The target is a transporter protein from Paenibacillus, and the sequence here may be just one domain of it.

Target sequence: MSYMYPTPHFGPPPGHPSPPHGHHLPPVFPPPHFEPPIPAHFVNPRAISHCLFRNTFVWLNNGNRFWFFPTSVGFATVSGFWWTGRFWLVFVLPLREIRSFTCF

The binder is a small designed protein of 91 residues, and it starts out as: SNLVKDFVKATKKAVKLAEKKRKAGEKLTKKERKDASKKQKDKFDAVLAAPTLSKEDKKLFNKFLAKQKDVINNGVKDDAELIAILDDLLQ

Predicted structure:
């Protein structure tokens, strides 16, 4: 079986045929098993709105890091699903706590 | 007026299901993960959609955010620790 590394965010052109189904639904599958490299450039936390409904790896300012599935961006928070290691749990993440992220 | 409490209760139900399965040596099925997460999400969406929250709901939501910050900083060891955090919020 061939190994396939998912391409982060710069992926296929607009009009990709298989958009996510219900926006309020949790992800069907667990996140990827790998940990991506942290982006070398500055990442504005509000840009996480471009990762809505995508598997998103998040690095926090405090050094914690985890898979997240963002579903909504508010004024000062992003809401979504945090991968607990076994299931997805709704999690509210303050934008100011985010050091960086990359989504797939 | 109990929107946040209902959200915390739904969160606890999801974690308790995961704990029950782990203790039995079983994995959550795809349907179980989806259903538990959806039930929690529905209650959270109701909190977000409310034009105002009651004093009690605002207080509980602030407590939830503080406990979530603790989880962010320290992690959790297992489902029992998450359940204890959620029980503290509900008391």
């Amino acid at each position: 079986m061939s190994y396939m590394y998912p391409t982060p965010h710069f992926g296929p052109p607009p009009g990709h045929p298989s958009p996510p189904h219900g926006h309020h639904l949790p992800p069907v599958f667990p996140p990827p098993h790998f940990e991506p490299p942290i982006p070398a450039h500055f990442v504005n936390p509000r840009a996480i709105s471009h990762c809505l409904f995508r598997n998103t790896f998040v690095w926090l300012n405090n050094g914690n890091r985890f898979w997240f599935f963002p579903t909504s961006v508010g004024f000062a928070t992003v809401s979504g699903f945090w991968w607990t290691g076994r299931f997805w749990l709704v999690f509210v993440l303050p934008l100011r706590e985010i050091r960086s992220f990359t989504c797939f | 007026s109990n929107l946040v409490k209902d959200f915390v209760k739904a969160t606890k139900k999801a974690v308790k299901l995961a704990e029950k399965k782990r203790k039995a040596g079983e994995k959550l099925t795809k349907k179980e993960r989806k259903d538990a997460s959806k039930k929690q999400k529905d209650k959270f969406d109701a909190v977000l959609a409310a034009p105002t929250l009651s004093k009690e709901d605002k207080k509980l939501f602030n407590k939830f955010l503080a406990k979530q910050k603790d989880v962010i900083n320290n992690g959790v060891k297992d489902d029992a620790e998450l359940i204890a955090i959620l029980d503290d919020l509900l008391q």

Nothing here was measured: the structures are computed, and each effect comes from comparing how a structure prediction model rates the interface before and after a change.

The first round changes glutamine 68 to threonine, and the prediction is unfavorable for binding. Gln68 sits on the binder's third helix, where it lies against the target's Phe91 and Val92 and its side chain hydrogen-bonds to the backbone of Val92. The model can't place Thr68 with any confidence, so its new contacts are unknown. Threonine is shorter, so it probably can't cover the same ground and keep that bond. Gln68 stays.

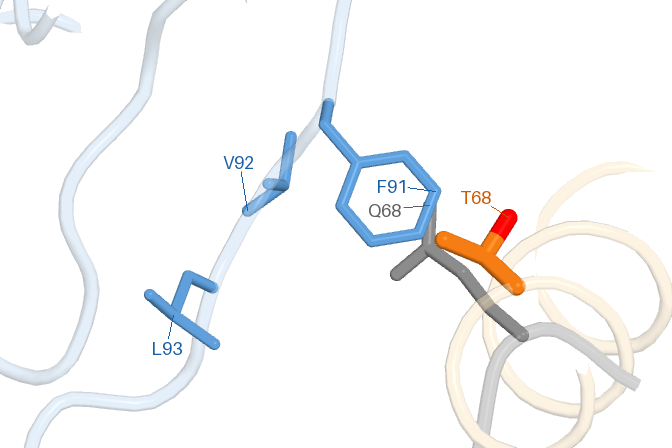
Glutamine 68 to threonine, with the old side chain in gray, the new one in orange and the target's Phe91, Val92 and Leu93 in blue. Only one of the repeated predictions is pictured each time, with dashes for its possible hydrogen bonds; some don't hold up in repeat predictions, and the text doesn't count them.

If we introduce glutamate 19 to glutamine together with leucine 28 to isoleucine, what we should see is looser binding, according to the model. Glu19, on the first helix, has no lasting contact with the target. Leu28, in the loop that follows, rests on the target's Phe87. Neither new side chain gets a position we can trust. Isoleucine is as greasy as leucine but shaped differently, which may matter against Phe87, though the pair can't be split. The reference is unchanged.

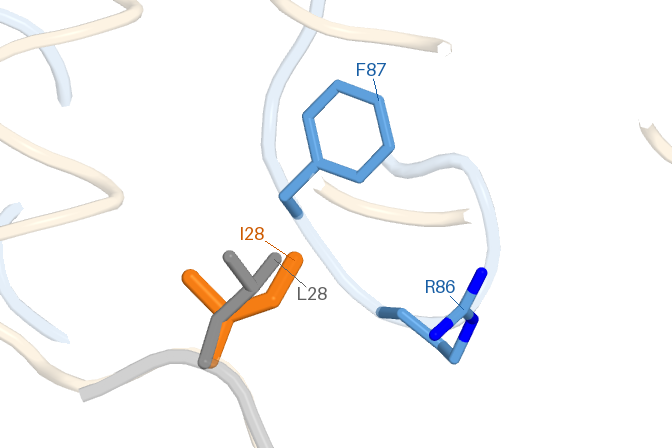
Leucine 28 to isoleucine, overlaid on the earlier design's pose, near the target's Arg86 and Phe87.

Next come alanine 14 to aspartate and leucine 28 to phenylalanine, and the predicted result is a binder looser than the reference. Ala14, on the first helix, and Leu28 both touch the target's Phe87. Where the replacements would settle is unclear. Aspartate brings a negative charge to a spot beside a nonpolar ring, which is a likely cost. What the larger Phe28 does by itself, this round can't tell us. Both original residues stay.

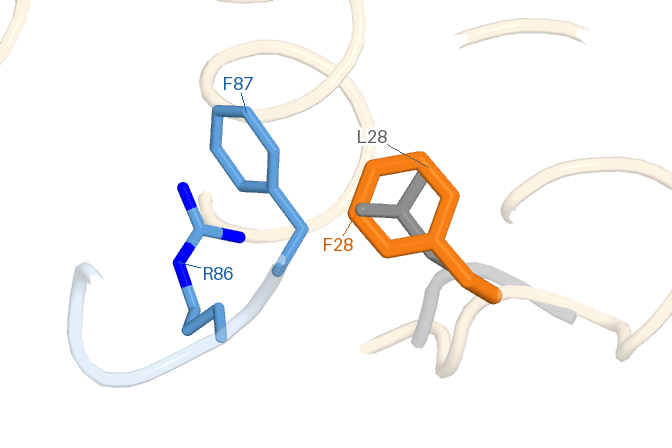
Leucine 28 to phenylalanine, overlaid on the earlier design's pose, near the target's Arg86 and Phe87.

The double substitution of glutamine 40 to leucine and lysine 41 to isoleucine is predicted to reduce affinity for the target. Both residues are on the second helix. Gln40 packs against the target's Leu89 and Val90, and its side chain bonds to the backbone of Val90. Lys41 lies along His24, Phe81 and Val90. The model offers no dependable position for either newcomer. Leucine can't form hydrogen bonds through its side chain, so Gln40's bond must go, and that may be part of the loss. Neither change is kept.

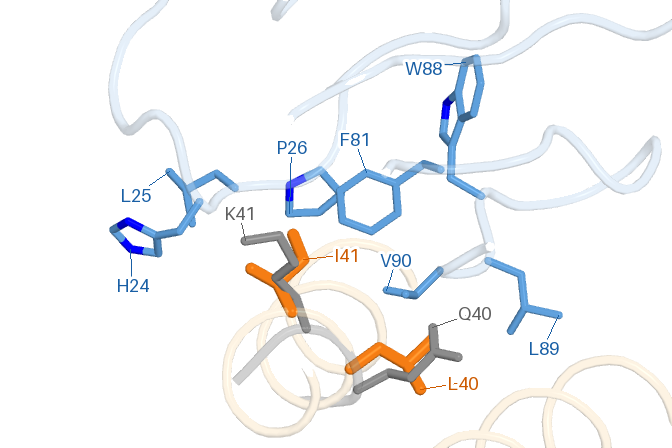
Glutamine 40 to leucine and lysine 41 to isoleucine, overlaid on the earlier design's pose, with the target's His24, Leu25, Pro26, Phe81, Trp88, Leu89 and Val90.

For phenylalanine 44 to tyrosine, predicted binding to the target is lower. Phe44 is further along the second helix, packed against the target's Ser79, Val90 and Val92. The two side chains differ by a single hydroxyl group, yet the model is no longer sure how the residue sits. A plausible reason is that the polar hydroxyl is a poor match for a surface made largely of valine. Phe44 remains.

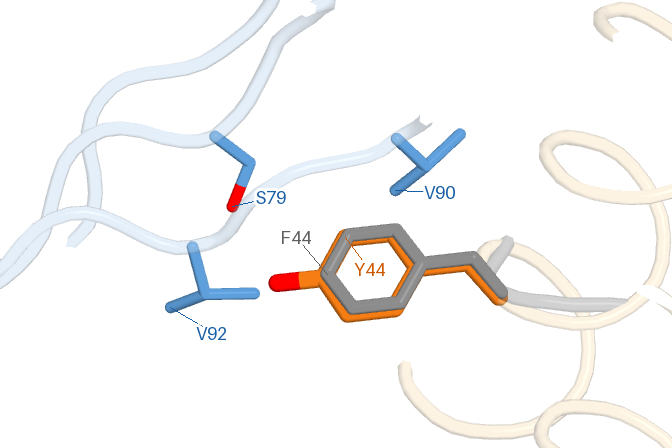
Phenylalanine 44 to tyrosine, overlaid on the earlier design's pose, with the target's Ser79, Val90 and Val92.

Valine 15 to threonine and lysine 41 to glutamate go in together, and the model rates the pair as strongly unfavorable for binding. Val15, on the first helix, only grazes the target's Phe87 and Leu89, while Lys41 makes fuller contact with His24, Phe81 and Val90. Neither new residue has a reliable position. Glutamate swaps a long, positively charged chain for a shorter, negative one beside mostly nonpolar neighbors, and that could account for much of the drop. The round doesn't separate the two, and the reference holds.

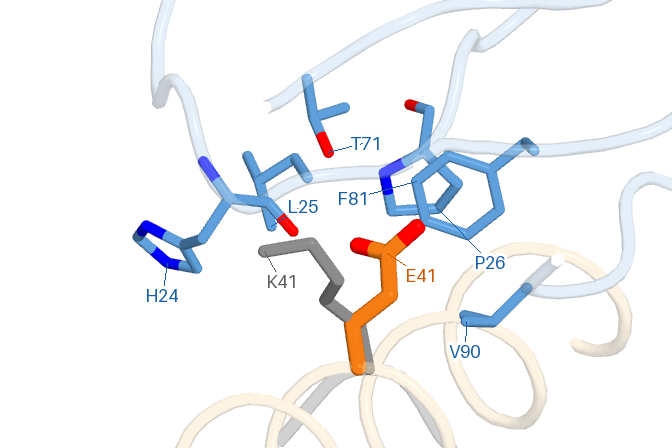
Lysine 41 to glutamate, overlaid on the earlier design's pose, with the target's His24, Leu25, Pro26, Thr71, Phe81 and Val90.

If we introduce phenylalanine 7 to tryptophan and leucine 65 to histidine, what the model expects is looser binding. Phe7, near the start of the first helix, packs on the target's Val90. Leu65, on the third helix, packs on Val92. How the two replacements would meet the target is left open. Histidine is more polar than leucine, so it probably suits Val92 less well, but the larger Trp7 may share the blame. Phe7 and Leu65 both stay.

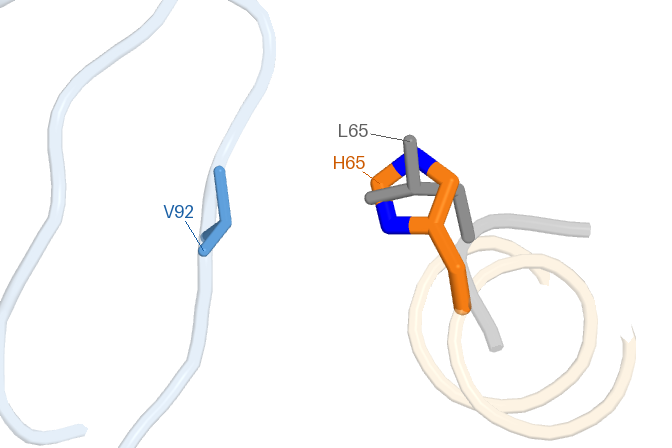
Leucine 65 to histidine, near the target's Val92.

Lysine 38 to tryptophan is a single change, and the variant is predicted to bind far more loosely than the reference. Lys38 is on the second helix at the edge of the contact area, with only a faint touch on the target's Leu25 and Pro26. So little contact is lost that the old interactions don't explain the size of the drop. Tryptophan is much bulkier, and it may disturb its surroundings, but with no trustworthy placement that is a guess. Lys38 stays.

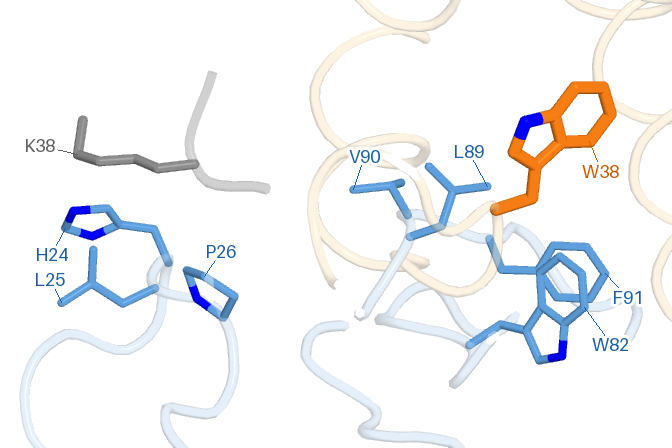
Lysine 38 to tryptophan, overlaid on the earlier design's pose, with the target's His24, Leu25, Pro26, Trp82, Leu89, Val90 and Phe91.

The arginine 22 to glutamine substitution is predicted to enhance affinity for the target. Arg22, toward the end of the first helix, sits close to the target's Arg86, so two positive charges face each other. Gln22 has no charge and forms a hydrogen bond with Arg86 instead. Relief of that repulsion is the likely reason. This change is carried forward, and the design with Gln22 becomes the reference.

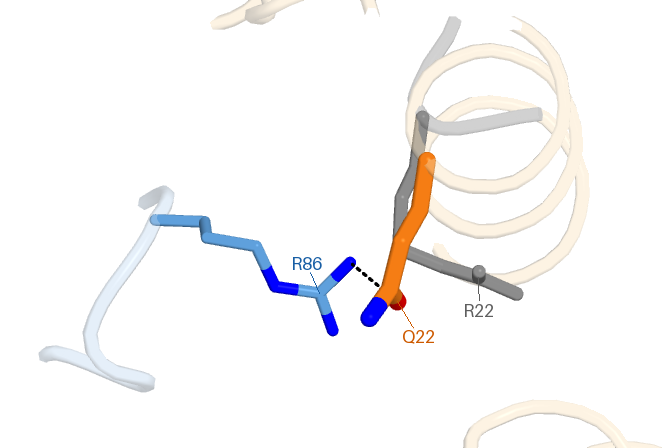
Arginine 22 to glutamine, beside the target's Arg86.

For serine 37 to threonine, predicted binding to the target is much lower. Ser37 is on the second helix, against the target's Pro26, with its side chain bonded to the backbone of Trp88. Threonine keeps the hydroxyl group and adds a methyl, but the model can't say where it ends up. Perhaps there is no room for the extra bulk. Ser37 stays.

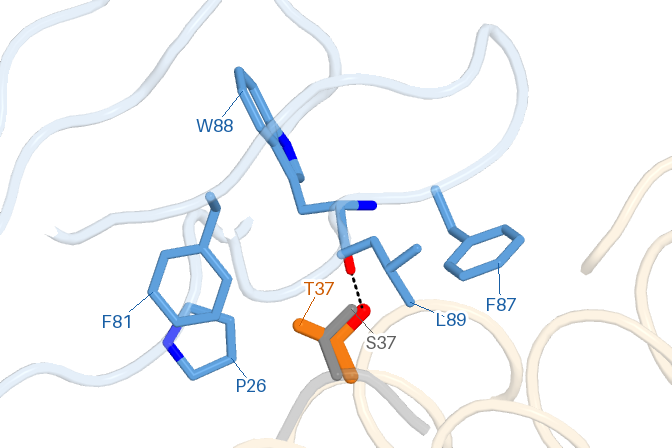
Serine 37 to threonine, with the target's Pro26, Phe81, Phe87, Trp88 and Leu89.

Lysine 69 to methionine and isoleucine 72 to lysine are made together on the third helix, and the prediction is unfavorable for binding. Lys69 forms a salt bridge with the target's Glu97; Met69 merely packs on Pro94 and Glu97. Ile72 packs on Phe91, and its backbone bonds to Asn64. Lys72 keeps both interactions and also reaches Phe66 and Trp82. Elsewhere, the binder's Lys30 loses its contact with Val28. More contacts at position 72 evidently don't rescue the design, and a charged chain among aromatic rings may be a poor trade. The reference keeps Lys69 and Ile72.

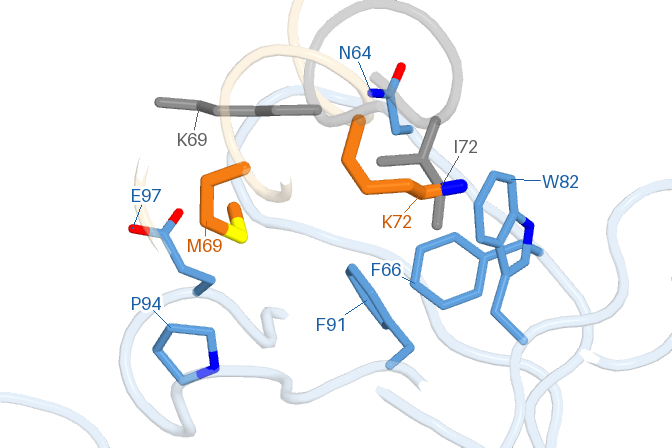
Lysine 69 to methionine and isoleucine 72 to lysine, with the target's Asn64, Phe66, Trp82, Phe91, Pro94 and Glu97.

If we introduce lysine 30 to aspartate along with phenylalanine 44 to tyrosine, what we can expect from the model is looser binding. Lys30, at the start of the second helix, packs on the target's Val28, and Asp30 finds no stable partner. Tyr44, seen clearly this time, keeps Phe44's contacts with Ser79, Val90 and Val92 and adds a hydrogen bond to Ser79. The binder's Asn73 also gains a bond to Asn64, while Leu28 loses touch with Arg86. The shorter Asp30 probably can't reach Val28, and the new bonds don't make up the difference. Both changes are dropped.

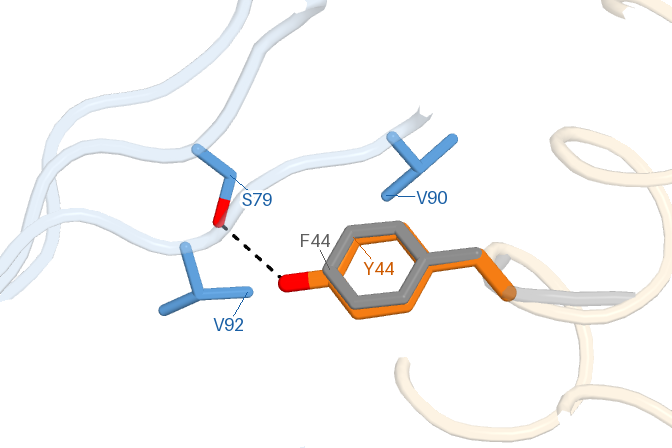
Phenylalanine 44 to tyrosine, with the old binder overlaid on the new pose, near the target's Ser79, Val90 and Val92.

Phenylalanine 44 to tyrosine now goes in alone on the Gln22 reference, and the variant is predicted to be looser than that reference. Tyr44 still packs on the target's Val90 and Val92 but no longer on Ser79, and the bond to Ser79 seen a round earlier doesn't form. This isolates the change, and it again fits the idea that a hydroxyl gains little beside the valines. Phe44 stays.

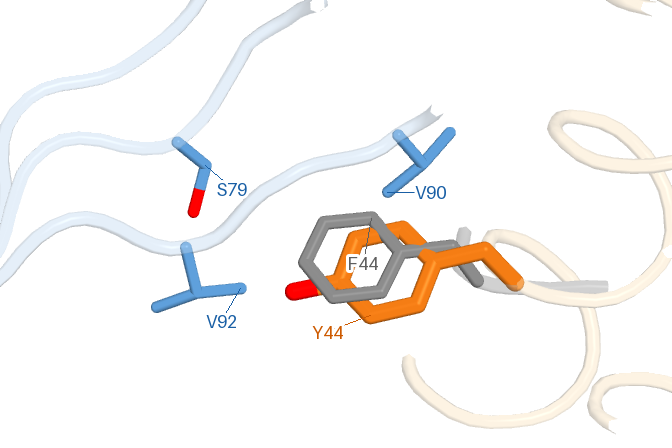
Phenylalanine 44 to tyrosine on the Gln22 design, with the target's Ser79, Val90 and Val92.

The pair glutamine 22 to arginine and lysine 30 to valine is predicted to reduce affinity for the target. The first change restores the starting residue, and with it the like charges beside the target's Arg86. Val30 hardly reaches Val28, which Lys30 packs against. The backbone of Ala18, on the first helix, also loses its hydrogen bond to Arg86. The returning repulsion is a likely contributor, though the shorter Val30 could be another. Gln22 and Lys30 stay.

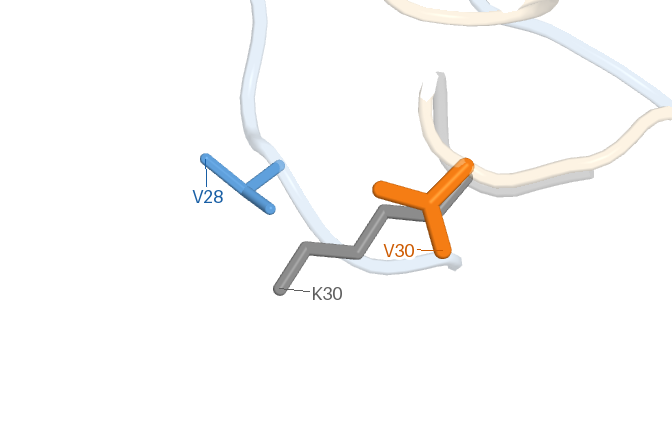
Lysine 30 to valine, with the old binder overlaid on the new pose, near the target's Val28.

For glutamine 22 to asparagine with glutamine 68 to glutamate, predicted binding to the target is much lower. Gln22 bonds to the target's Arg86. Gln68 packs on Phe91 and bonds to the backbone of Val92. Neither replacement can be located with confidence. Asparagine is shorter than glutamine, so it may fall short of Arg86, while glutamate brings a charge to a place where a neutral side chain sits. Which matters more is unknown, and both glutamines stay.

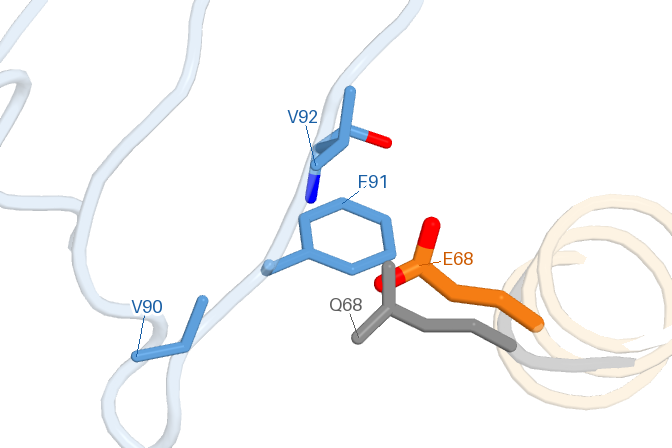
Glutamine 68 to glutamate, overlaid on the earlier design's pose, with the target's Val90, Phe91 and Val92.

Alanine 36 to isoleucine and lysine 41 to phenylalanine are paired on the second helix, and the model rates them as strongly favorable for binding. Ala36 has no lasting contact, and Ile36 only brushes the target's Trp88. Lys41 packs on Phe81 and Val90; Phe41 packs on Pro26, Thr71 and Phe81. Around them, Gln40 gains a side-chain bond to the backbone of Trp88, Gln22 packs on Arg86 and Lys34 on Val28, while Ala14, Leu28 and Arg33 each lose a contact. An aromatic ring suits the nonpolar Pro26 and Phe81, which probably helps, but the gain belongs to the pair. Both changes join the reference.

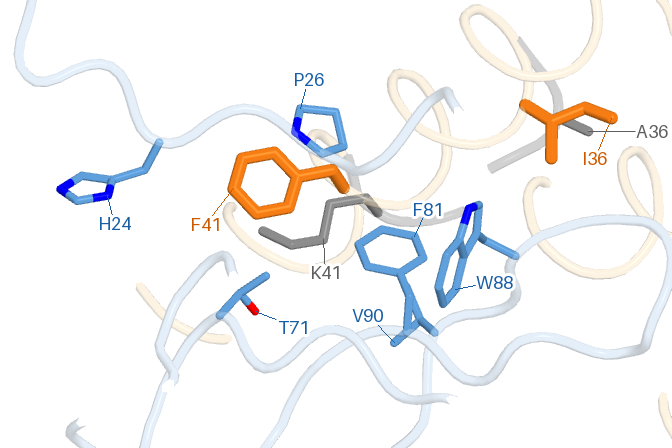
Alanine 36 to isoleucine and lysine 41 to phenylalanine, with the target's His24, Pro26, Thr71, Phe81, Trp88 and Val90.

If we introduce isoleucine 72 to valine, what the model predicts is steady binding. Val72 does what Ile72 did: it packs on the target's Phe91, and its backbone bonds to Asn64. Nearby, Lys69 regains its salt bridge with Glu97 and Asn73 bonds to Asn62, while Arg33 loses contact with Trp83. The two side chains are similar and nonpolar, which fits the small effect. With no clear gain, Ile72 stays.

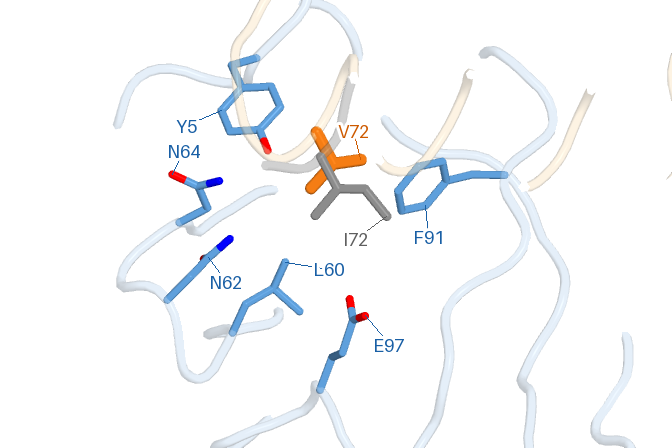
Isoleucine 72 to valine, with the target's Tyr5, Leu60, Asn62, Asn64, Phe91 and Glu97.

Threonine 11 to leucine is next, and the variant is predicted to bind far more tightly than the reference. Thr11, on the first helix, packs on the target's Leu89, and Leu11 covers both Leu89 and Val90. Ala14 also regains Phe87, and Phe41 reaches Phe53. Some contacts go: Gln22 with Arg86, Leu28 with Phe87, and a bond from Gln68's side chain to the backbone of Val90. A larger, fully nonpolar side chain against two nonpolar residues is the simplest explanation. Leu11 is carried forward.

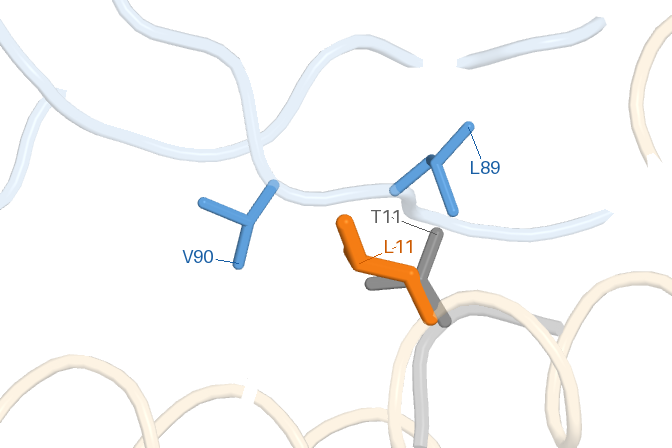
Threonine 11 to leucine, with the target's Leu89 and Val90.

The arginine 33 to methionine substitution is predicted to be neutral with respect to affinity for the target. Arg33, on the second helix, packs on the target's Pro30 and Trp83, and its side chain bonds to the backbone of Val28. Met33 gives up that bond and packs on Val28, Trp83, Phe87 and Trp88. The added nonpolar contact may simply offset the lost bond. The reference keeps Arg33.

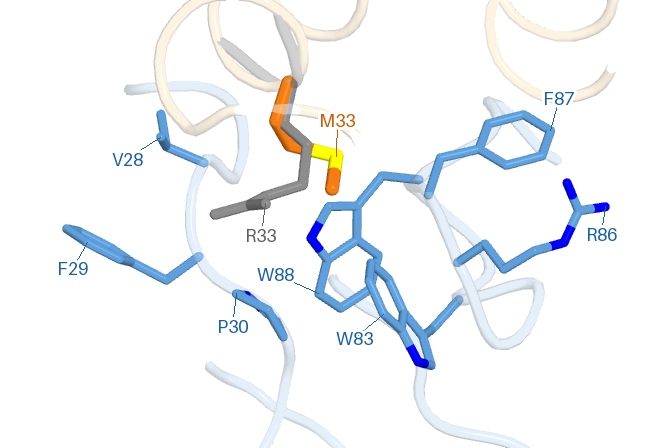
Arginine 33 to methionine, with the target's Val28, Phe29, Pro30, Trp83, Arg86, Phe87 and Trp88.

That leaves the design with Leu11, Gln22, Ile36 and Phe41 as the best overall, predicted to bind far more tightly than the starting one. Its full sequence is: SNLVKDFVKALKKAVKLAEKKQKAGEKLTKKERKDISKKQFDKFDAVLAAPTLSKEDKKLFNKFLAKQKDVINNGVKDDAELIAILDDLLQ

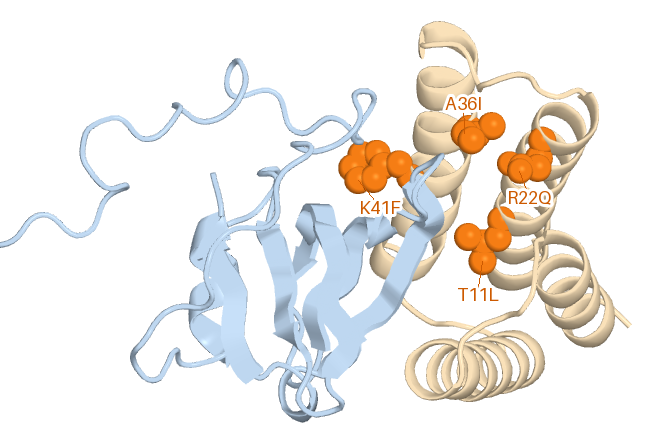
The whole final complex, with the target in pale blue, the binder in pale orange and the side chains that differ from the start as orange spheres.

What does this target want from a binder? The predictions favor nonpolar side chains along the strand from Leu89 to Val92 and around Phe81 and Phe87, with a few well-placed polar groups between them. On the first helix, leucine at 11 has the clearest support, since it was tested alone. Phe7 and Ala14 also face nonpolar residues; the changes tried there did worse, but always with a partner. Position 22, beside Arg86, favors a neutral glutamine over arginine. Asp79 pairs its negative charge with that same Arg86 in the final model, though no round tests it.

The second helix carries much of the interface. Position 44 favors phenylalanine, and tyrosine does worse each time it appears, including twice alone. Position 37 favors serine, with even threonine costing a lot. Phenylalanine at 41 looks good among Pro26, Phe53, Thr71 and Phe81, but it arrived with Ile36, and isoleucine and glutamate at 41 were also tested only in pairs. Gln40 is worth keeping for its bonds to the target's backbone, with the same caution. Position 33 accepts arginine or methionine.

On the third helix, position 68 favors glutamine, which both packs and bonds to the backbone of Val92. Position 72 takes isoleucine or valine equally well, while lysine there did worse alongside a second change. Leu65 suits Val92, though its one replacement was also part of a pair.

The things to avoid, as far as these predictions go, are a positive charge next to Arg86, a tryptophan at 38, and polar or charged groups set against the nonpolar strand without a partner. Counting contacts isn't enough either: some variants gained bonds or contacts and were still predicted to bind less well.